Fitting an antibody Fv to an HTH LytTR-type domain

This site posed a mixed chemical problem. Its strands presented aliphatic and aromatic side chains, which are best shielded from water, but lysines and arginines lay among and around them, and those charges need either solvent or a polar partner. The target was an HTH LytTR-type domain-containing protein from a Flavobacteriales bacterium, and the binder was an antibody Fv.

Target sequence: MPEQANKLEQKPQAMRTDTNGGNKERILIKANYQLVPVNLDEILFIKALSDYVIIKTTTGKYITLSTMKDMVSSLPENVFVRSHRSFIVNLDKVSAVKGSTIEIRDSEMRFSVPIGRAYKKDFKASLNAA

Starting design: VH: EVQLVESGGGLVQPGGSLRLSCAASGFTSSDLNIHWVRQAPGKGLEWVAYIQESENMIYYADSVKGRFTISADTSKNTAYLQMNSLRAEDTAVYYCARGRGASRKSDTNLAYWGQGTLVTVSS VL: DIQMTQSPSSLSASVGDRVTITCRASQSIVNFLAWYQQKPGKAPKLLIYSASTLQSGVPSRFSGSRSGTDFTLTISSLQPEDFATYYCQQGVDYPWTFGQGTKVEIK

In silico complex, binder last:
Amino acid sequence: MPEQANKLEQKPQAMRTDTNGGNKERILIKANYQLVPVNLDEILFIKALSDYVIIKTTTGKYITLSTMKDMVSSLPENVFVRSHRSFIVNLDKVSAVKGSTIEIRDSEMRFSVPIGRAYKKDFKASLNAA
Amino acid sequence: EVQLVESGGGLVQPGGSLRLSCAASGFTSSDLNIHWVRQAPGKGLEWVAYIQESENMIYYADSVKGRFTISADTSKNTAYLQMNSLRAEDTAVYYCARGRGASRKSDTNLAYWGQGTLVTVSS
Amino acid sequence: DIQMTQSPSSLSASVGDRVTITCRASQSIVNFLAWYQQKPGKAPKLLIYSASTLQSGVPSRFSGSRSGTDFTLTISSLQPEDFATYYCQQGVDYPWTFGQGTKVEIK
């Protein structure tokens, strides 16, 4: 049974802020009992972790209560695509795709993100349309 | 009965190779997701590698990346750790381990552990 | 990488003592912190996961708590079978990392 202090960590939906397709599109994320705006163009990928998602960005990471379904629906669908049951990828940050592995580079750092078997067809279609 | 059993440890010279096996049994899911954790004599625990076969997830610690390869054979319910270019600092007891449940989400802890297998890298 | 700094490195205690071990994460890990007990020659045993949830079969004298990035394992009344080395572990990012361990010895 969660305590009152844990109510702030229970599954609030990721909050989305639309800036009218503006140059500084952001999403509001509830992290560490605070609302934090996250620039969409800084997001590299998003990973599931238990009842949370980790949003990996160029400047660090954010951990928020959300399902992958709710997270992907709160983001521009032509840019953020689910590659795996546990991953959403920013197509603008993909540097290469080798087999079932997506490479994302941010400066000196390299990240490998998988493509799940159930997601391969739709992911490749999205990548080609971008 | 849930069980993880390591094998394949032994004495090897620097630059040599060894393959460890982790046989899993008693799990209700056919999904094979295994971590390798090592412990040098008298030292603490070091996470080494992870595979979740059905989800194409493989990760390595930087200290072993490029030298070790984790793999799985689901028909044998067995994970493997191929260790190449071994160094003295790879000397350790190697444990395989697995998280708590059949959740399709990533593990965050290790509820099941094997007994460990000793790898000694010495000239 | 997320560093886990555990303190103390060792402690001496008597049966019946209250024992407290702390672990600090170098960045936020929410509550994804596990505690393990290890006895010589044996594999680690999971005690607590998600910072404060007892693993099945673990005695209720063990408890865990979190304050921000500071985590505490408490043994409310130390028993002879509790003399062991204890490790914390973060499960948020690969590589997963452990604290350096705390050896609990007979005083």

The structures and binding effects described here all came from computation, not experiment. Numbering runs sequentially along each chain, without an antibody numbering scheme. Binder residues are marked VH or VL, and unmarked residues belong to the target.

1. With VH R104E, the predicted hold of the binder on the target was essentially unchanged. The CDR-H3 arginine had packed against R85 and made a backbone hydrogen bond to it, at the price of bringing like charges together. Glutamate only grazed R85, which instead formed a salt bridge with VH E55. Relief of the repulsion may have offset the lost contacts. The starting design was kept.

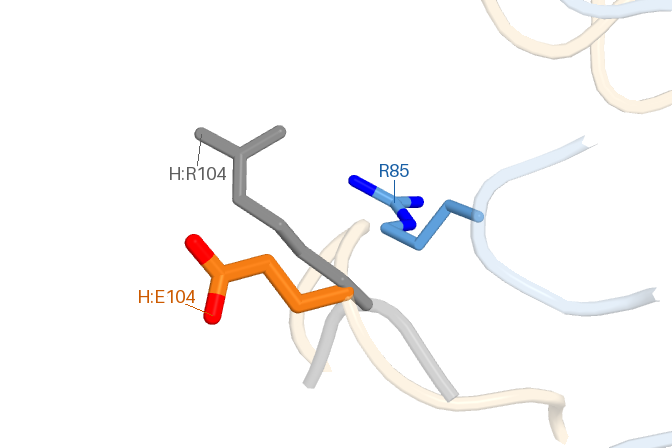
VH R104E beside R85, with the old side chain gray, the new one orange and target residues blue. Throughout, dashed lines are the polar contacts of just the one model drawn; the text counts only contacts that most of the models share.

2. With VL V92I introduced, the computed affinity rose. Valine in CDR-L3 had packed on L49; isoleucine kept that contact, reached I54 and made a backbone hydrogen bond to K47. The framework residue VL R66 also gained a salt bridge with E3. The extra carbon probably filled out the fit against the hydrophobic strand surface, and this became the best design so far.

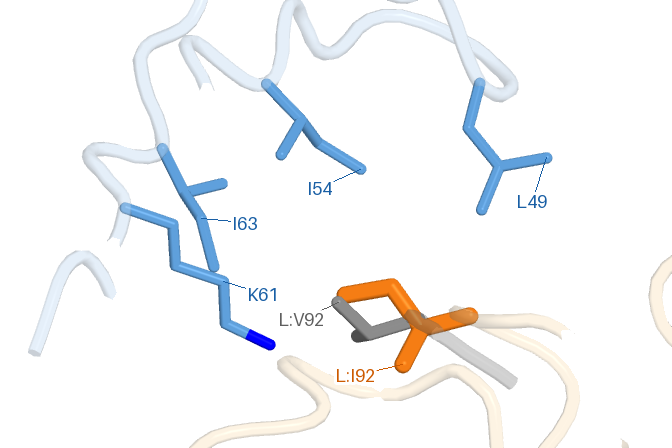
VL V92I with L49, I54, K61 and I63.

3. According to the prediction, the VH E55Y mutant bound far worse than the best design so far. The CDR-H2 glutamate had lain against H84 and R85, with a backbone hydrogen bond to the histidine. The mutant could not be placed reliably on the target, so the cause is conjecture, but a bulky neutral ring may have suited this basic spot poorly. Glutamate stayed.

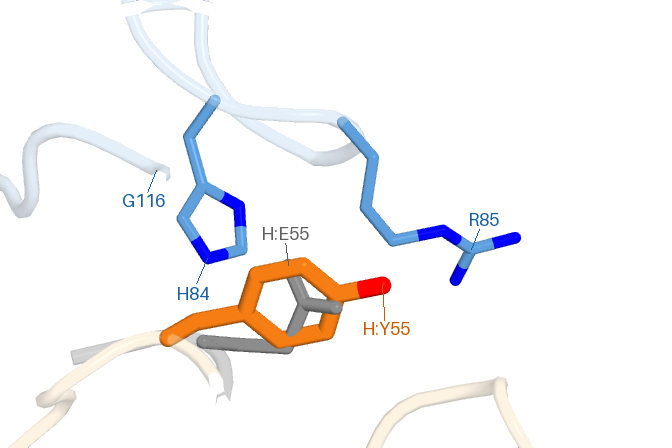
VH E55Y laid onto the earlier design's pose, with H84, R85 and G116.

4. With VH M57L, the modelled hold loosened sharply. Methionine in CDR-H2 had packed on H84 and P114, whereas the leucine mutant gave no trustworthy binding geometry. Since both are hydrophobic, shape was the likelier issue: a flexible, unbranched chain can settle where a branched one cannot. Methionine was retained.

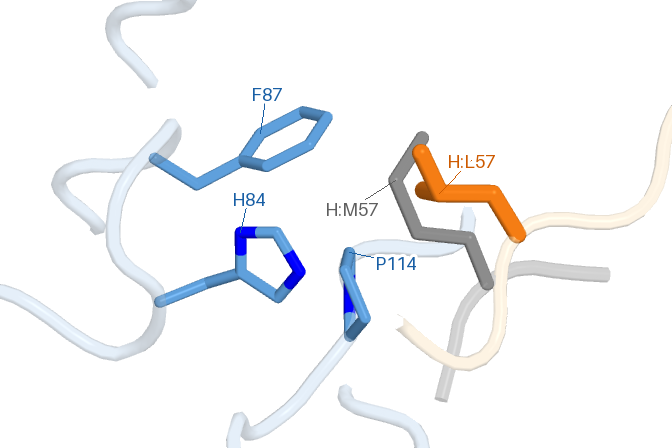
VH M57L with H84, F87 and P114.

5. With VH E53D introduced, the expected affinity held roughly steady. The CDR-H2 glutamate had engaged R117 through a salt bridge and a backbone hydrogen bond, and the shorter aspartate scarcely reached it. Elsewhere, VL D93 gained a salt bridge with K56 while VL R66 lost its own with E3. The R117 pairing was apparently dispensable or compensated. The change was not kept.

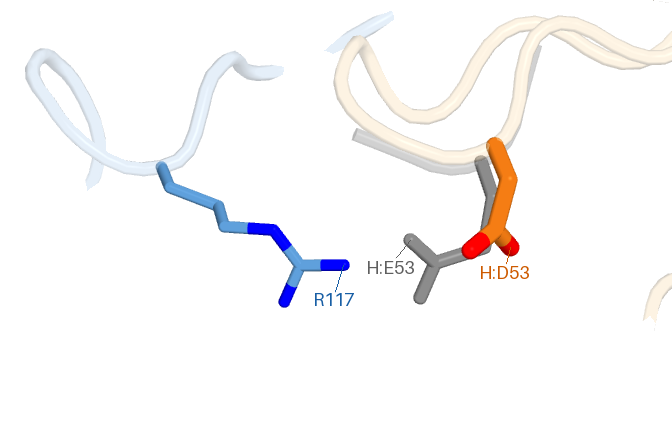
VH E53D beside R117.

6. The VH R104K mutant was predicted to bind about as well as the best design so far. Lysine still packed on R85, charge against like charge, but lacked arginine's backbone hydrogen bond, and the VL R66 bridge to E3 disappeared. With arginine, glutamate and lysine faring alike, charge seemed to matter little here. Arginine remained.

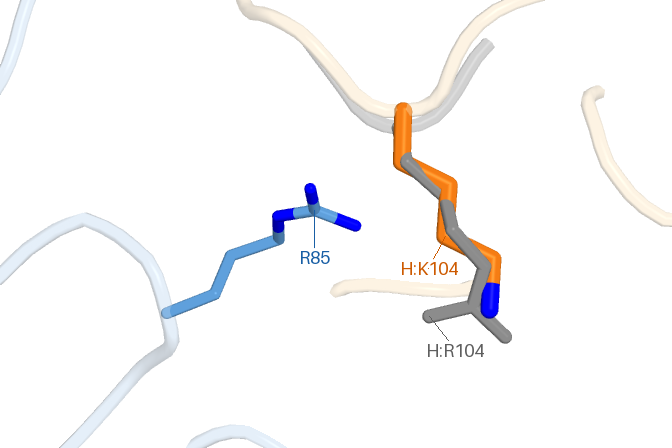
VH R104K beside R85.

7. VL D93E left the computed hold much as it was. Both acids in this CDR-L3 position formed a salt bridge with K61, whose flexible side chain could presumably accommodate either length. Aspartate was kept.

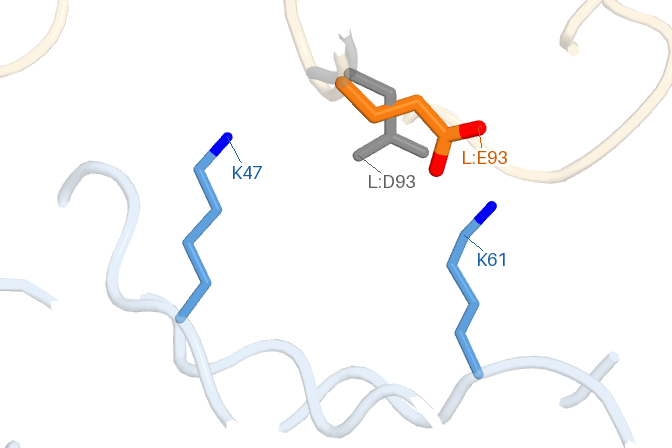
VL D93E with K47 and K61.

8. With VH Y59N introduced, the predicted affinity fell. The CDR-H2 tyrosine had hydrogen-bonded to the backbone of S112, while asparagine found no lasting contact. New packing of VH M57 on F87 and a salt bridge from VL D93 to K56 did not make up the difference. Asparagine can hydrogen-bond too, but probably lacked the reach. Tyrosine stayed.

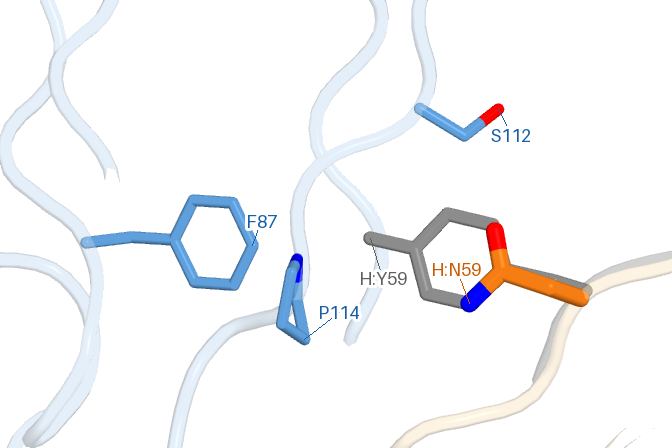
VH Y59N with F87, S112 and P114.

9. According to the prediction, the VL V30F mutant bound better than the best design so far. Valine in CDR-L1 had touched Y52 and I63. Phenylalanine gave up Y52 but spread across E3, I54, K61, Y62 and I63. Other contacts shifted: VH N56 gained a hydrogen bond to S100, VH M57 traded H84 for F87, and VL F32 left Y52. The ring's broader coverage of the strand surface was the likeliest source of the gain. The change was carried forward alongside VL V92I.

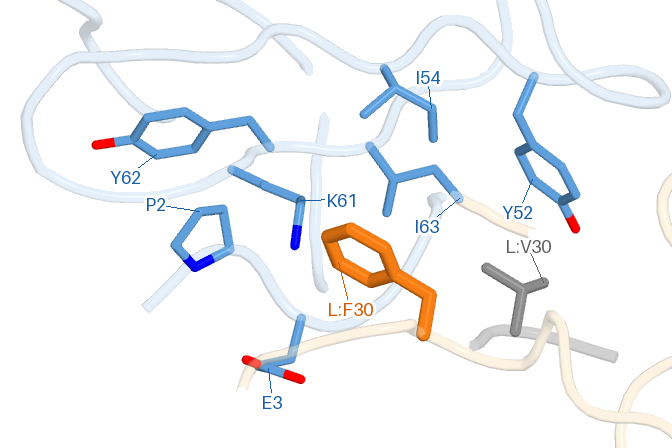
VL V30F with P2, E3, Y52, I54, K61, Y62 and I63.

10. With VL N31D, the modelled hold hardly moved. Although this CDR-L1 position sat between two interface phenylalanines, neither asparagine nor aspartate made steady contact with the target, so the new charge had no evident partner. It was not adopted.

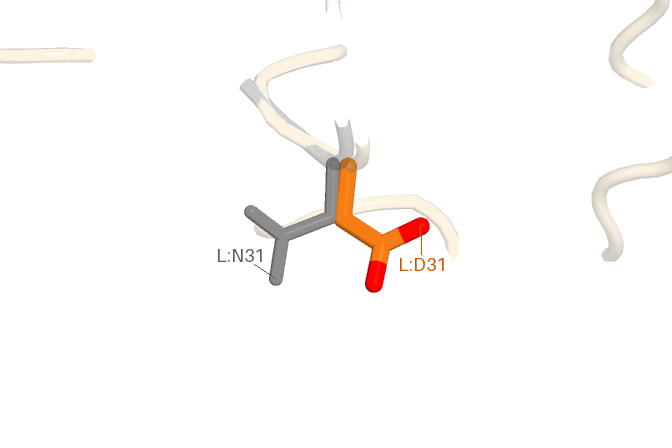
VL N31D, with no target residue near enough to be drawn.

11. With VH G101D introduced, the computed affinity stayed about level. Neither residue engaged the target consistently from this CDR-H3 position. VH N56 lost its hydrogen bond to the I115 backbone, without apparent cost. Glycine remained.

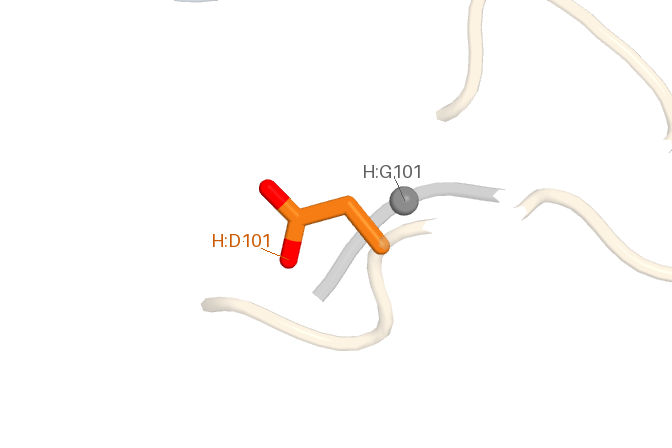
VH G101D, with no target residue near enough to be drawn.

12. The VH Q52R mutant was predicted to bind much like the best design so far. Glutamine in CDR-H2 had made no stable contact, and arginine brought a positive charge close to R85. Hydrogen bonds appeared from VH E55 to H84 and from the VH R104 backbone to R85. Meanwhile VH E53 lost its R117 salt bridge, VH M57 left F87, and VH N56 went from hydrogen-bonding with S100 to packing on it. Gains and losses seemingly cancelled, and glutamine was kept.

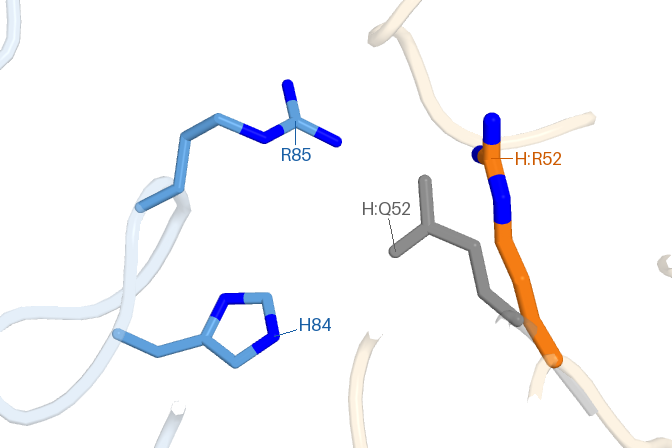
VH Q52R with H84 and R85.

13. With VH S54T, the expected hold was practically unchanged. Serine and threonine made the same backbone hydrogen bond from CDR-H2 to R117, an interaction that presumably owed little to the side chain. Serine stayed.

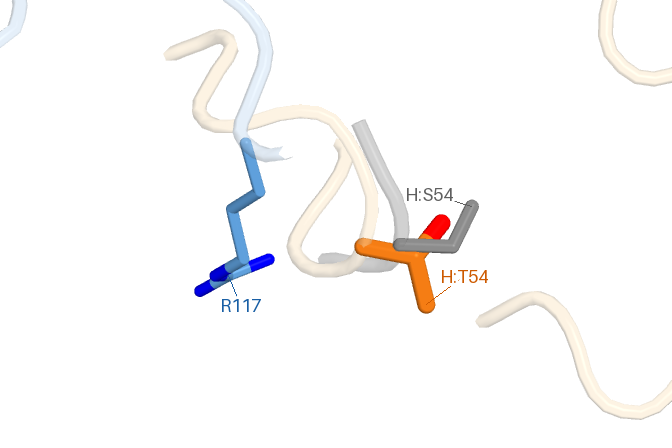
VH S54T beside R117.

14. With VL F32Q introduced, the predicted affinity fell steeply. The CDR-L1 phenylalanine had covered L49, S50, I54 and I63, and without it no dependable pose emerged. A flexible, polar amide was probably a poor substitute for a ring on this largely aliphatic patch. Phenylalanine was retained.

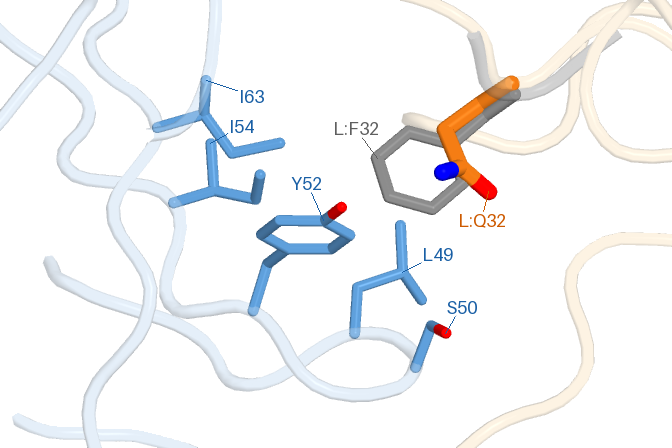
VL F32Q laid onto the earlier design's pose, with L49, S50, Y52, I54 and I63.

15. According to the prediction, the VL I92Y mutant bound far worse than the best design so far. Isoleucine had packed on L49 and made a backbone hydrogen bond to K47; tyrosine touched L49, I54 and K61 but lost that bond. VH N56 lost its hydrogen bond to S100 and its packing on R117, while VH M57 moved from F87 to H84 and VH R104 regained its backbone bond to R85. Since isoleucine had beaten valine, the position seemed to welcome a little extra bulk, whereas a whole ring may have shifted the Fv. Isoleucine stayed.

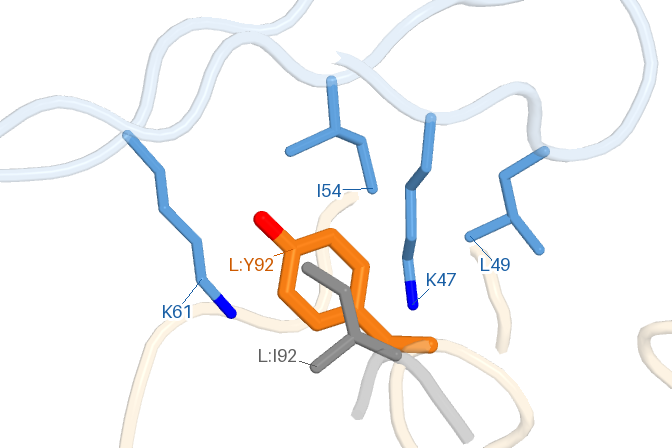
VL I92Y with K47, L49, I54 and K61.

The best design overall carried VL V30F+V92I. It was predicted to bind far better than the start, although confidence in its modelled interface was only moderate.

Final design: VH: EVQLVESGGGLVQPGGSLRLSCAASGFTSSDLNIHWVRQAPGKGLEWVAYIQESENMIYYADSVKGRFTISADTSKNTAYLQMNSLRAEDTAVYYCARGRGASRKSDTNLAYWGQGTLVTVSS VL: DIQMTQSPSSLSASVGDRVTITCRASQSIFNFLAWYQQKPGKAPKLLIYSASTLQSGVPSRFSGSRSGTDFTLTISSLQPEDFATYYCQQGIDYPWTFGQGTKVEIK

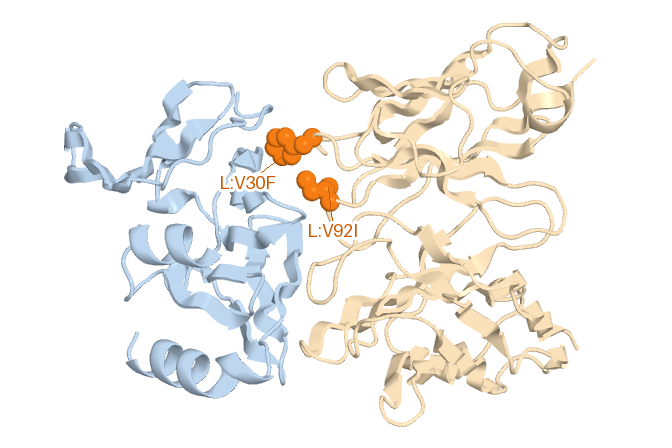
The final complex, with the target pale blue, the binder pale orange and side chains differing from the start as orange spheres.

For this target, the predictions favored well-fitted hydrophobic coverage of the strand surface around L49, I54 and I63: phenylalanine at VL 30 and VL 32, and a medium-sized aliphatic, isoleucine, at VL 92. In CDR-H2, they favored glutamate at VH 55 against H84 and R85, flexible methionine at VH 57 against F87 and P114, and tyrosine at VH 59 to reach the S112 backbone. Either acid served at VL 93, and the charge changes tried at VH 52, VH 101, VH 104 and VL 31 brought no predicted benefit. The substitutions to avoid were tyrosine at VL 92 or VH 55, glutamine at VL 32, branched leucine at VH 57 and short asparagine at VH 59.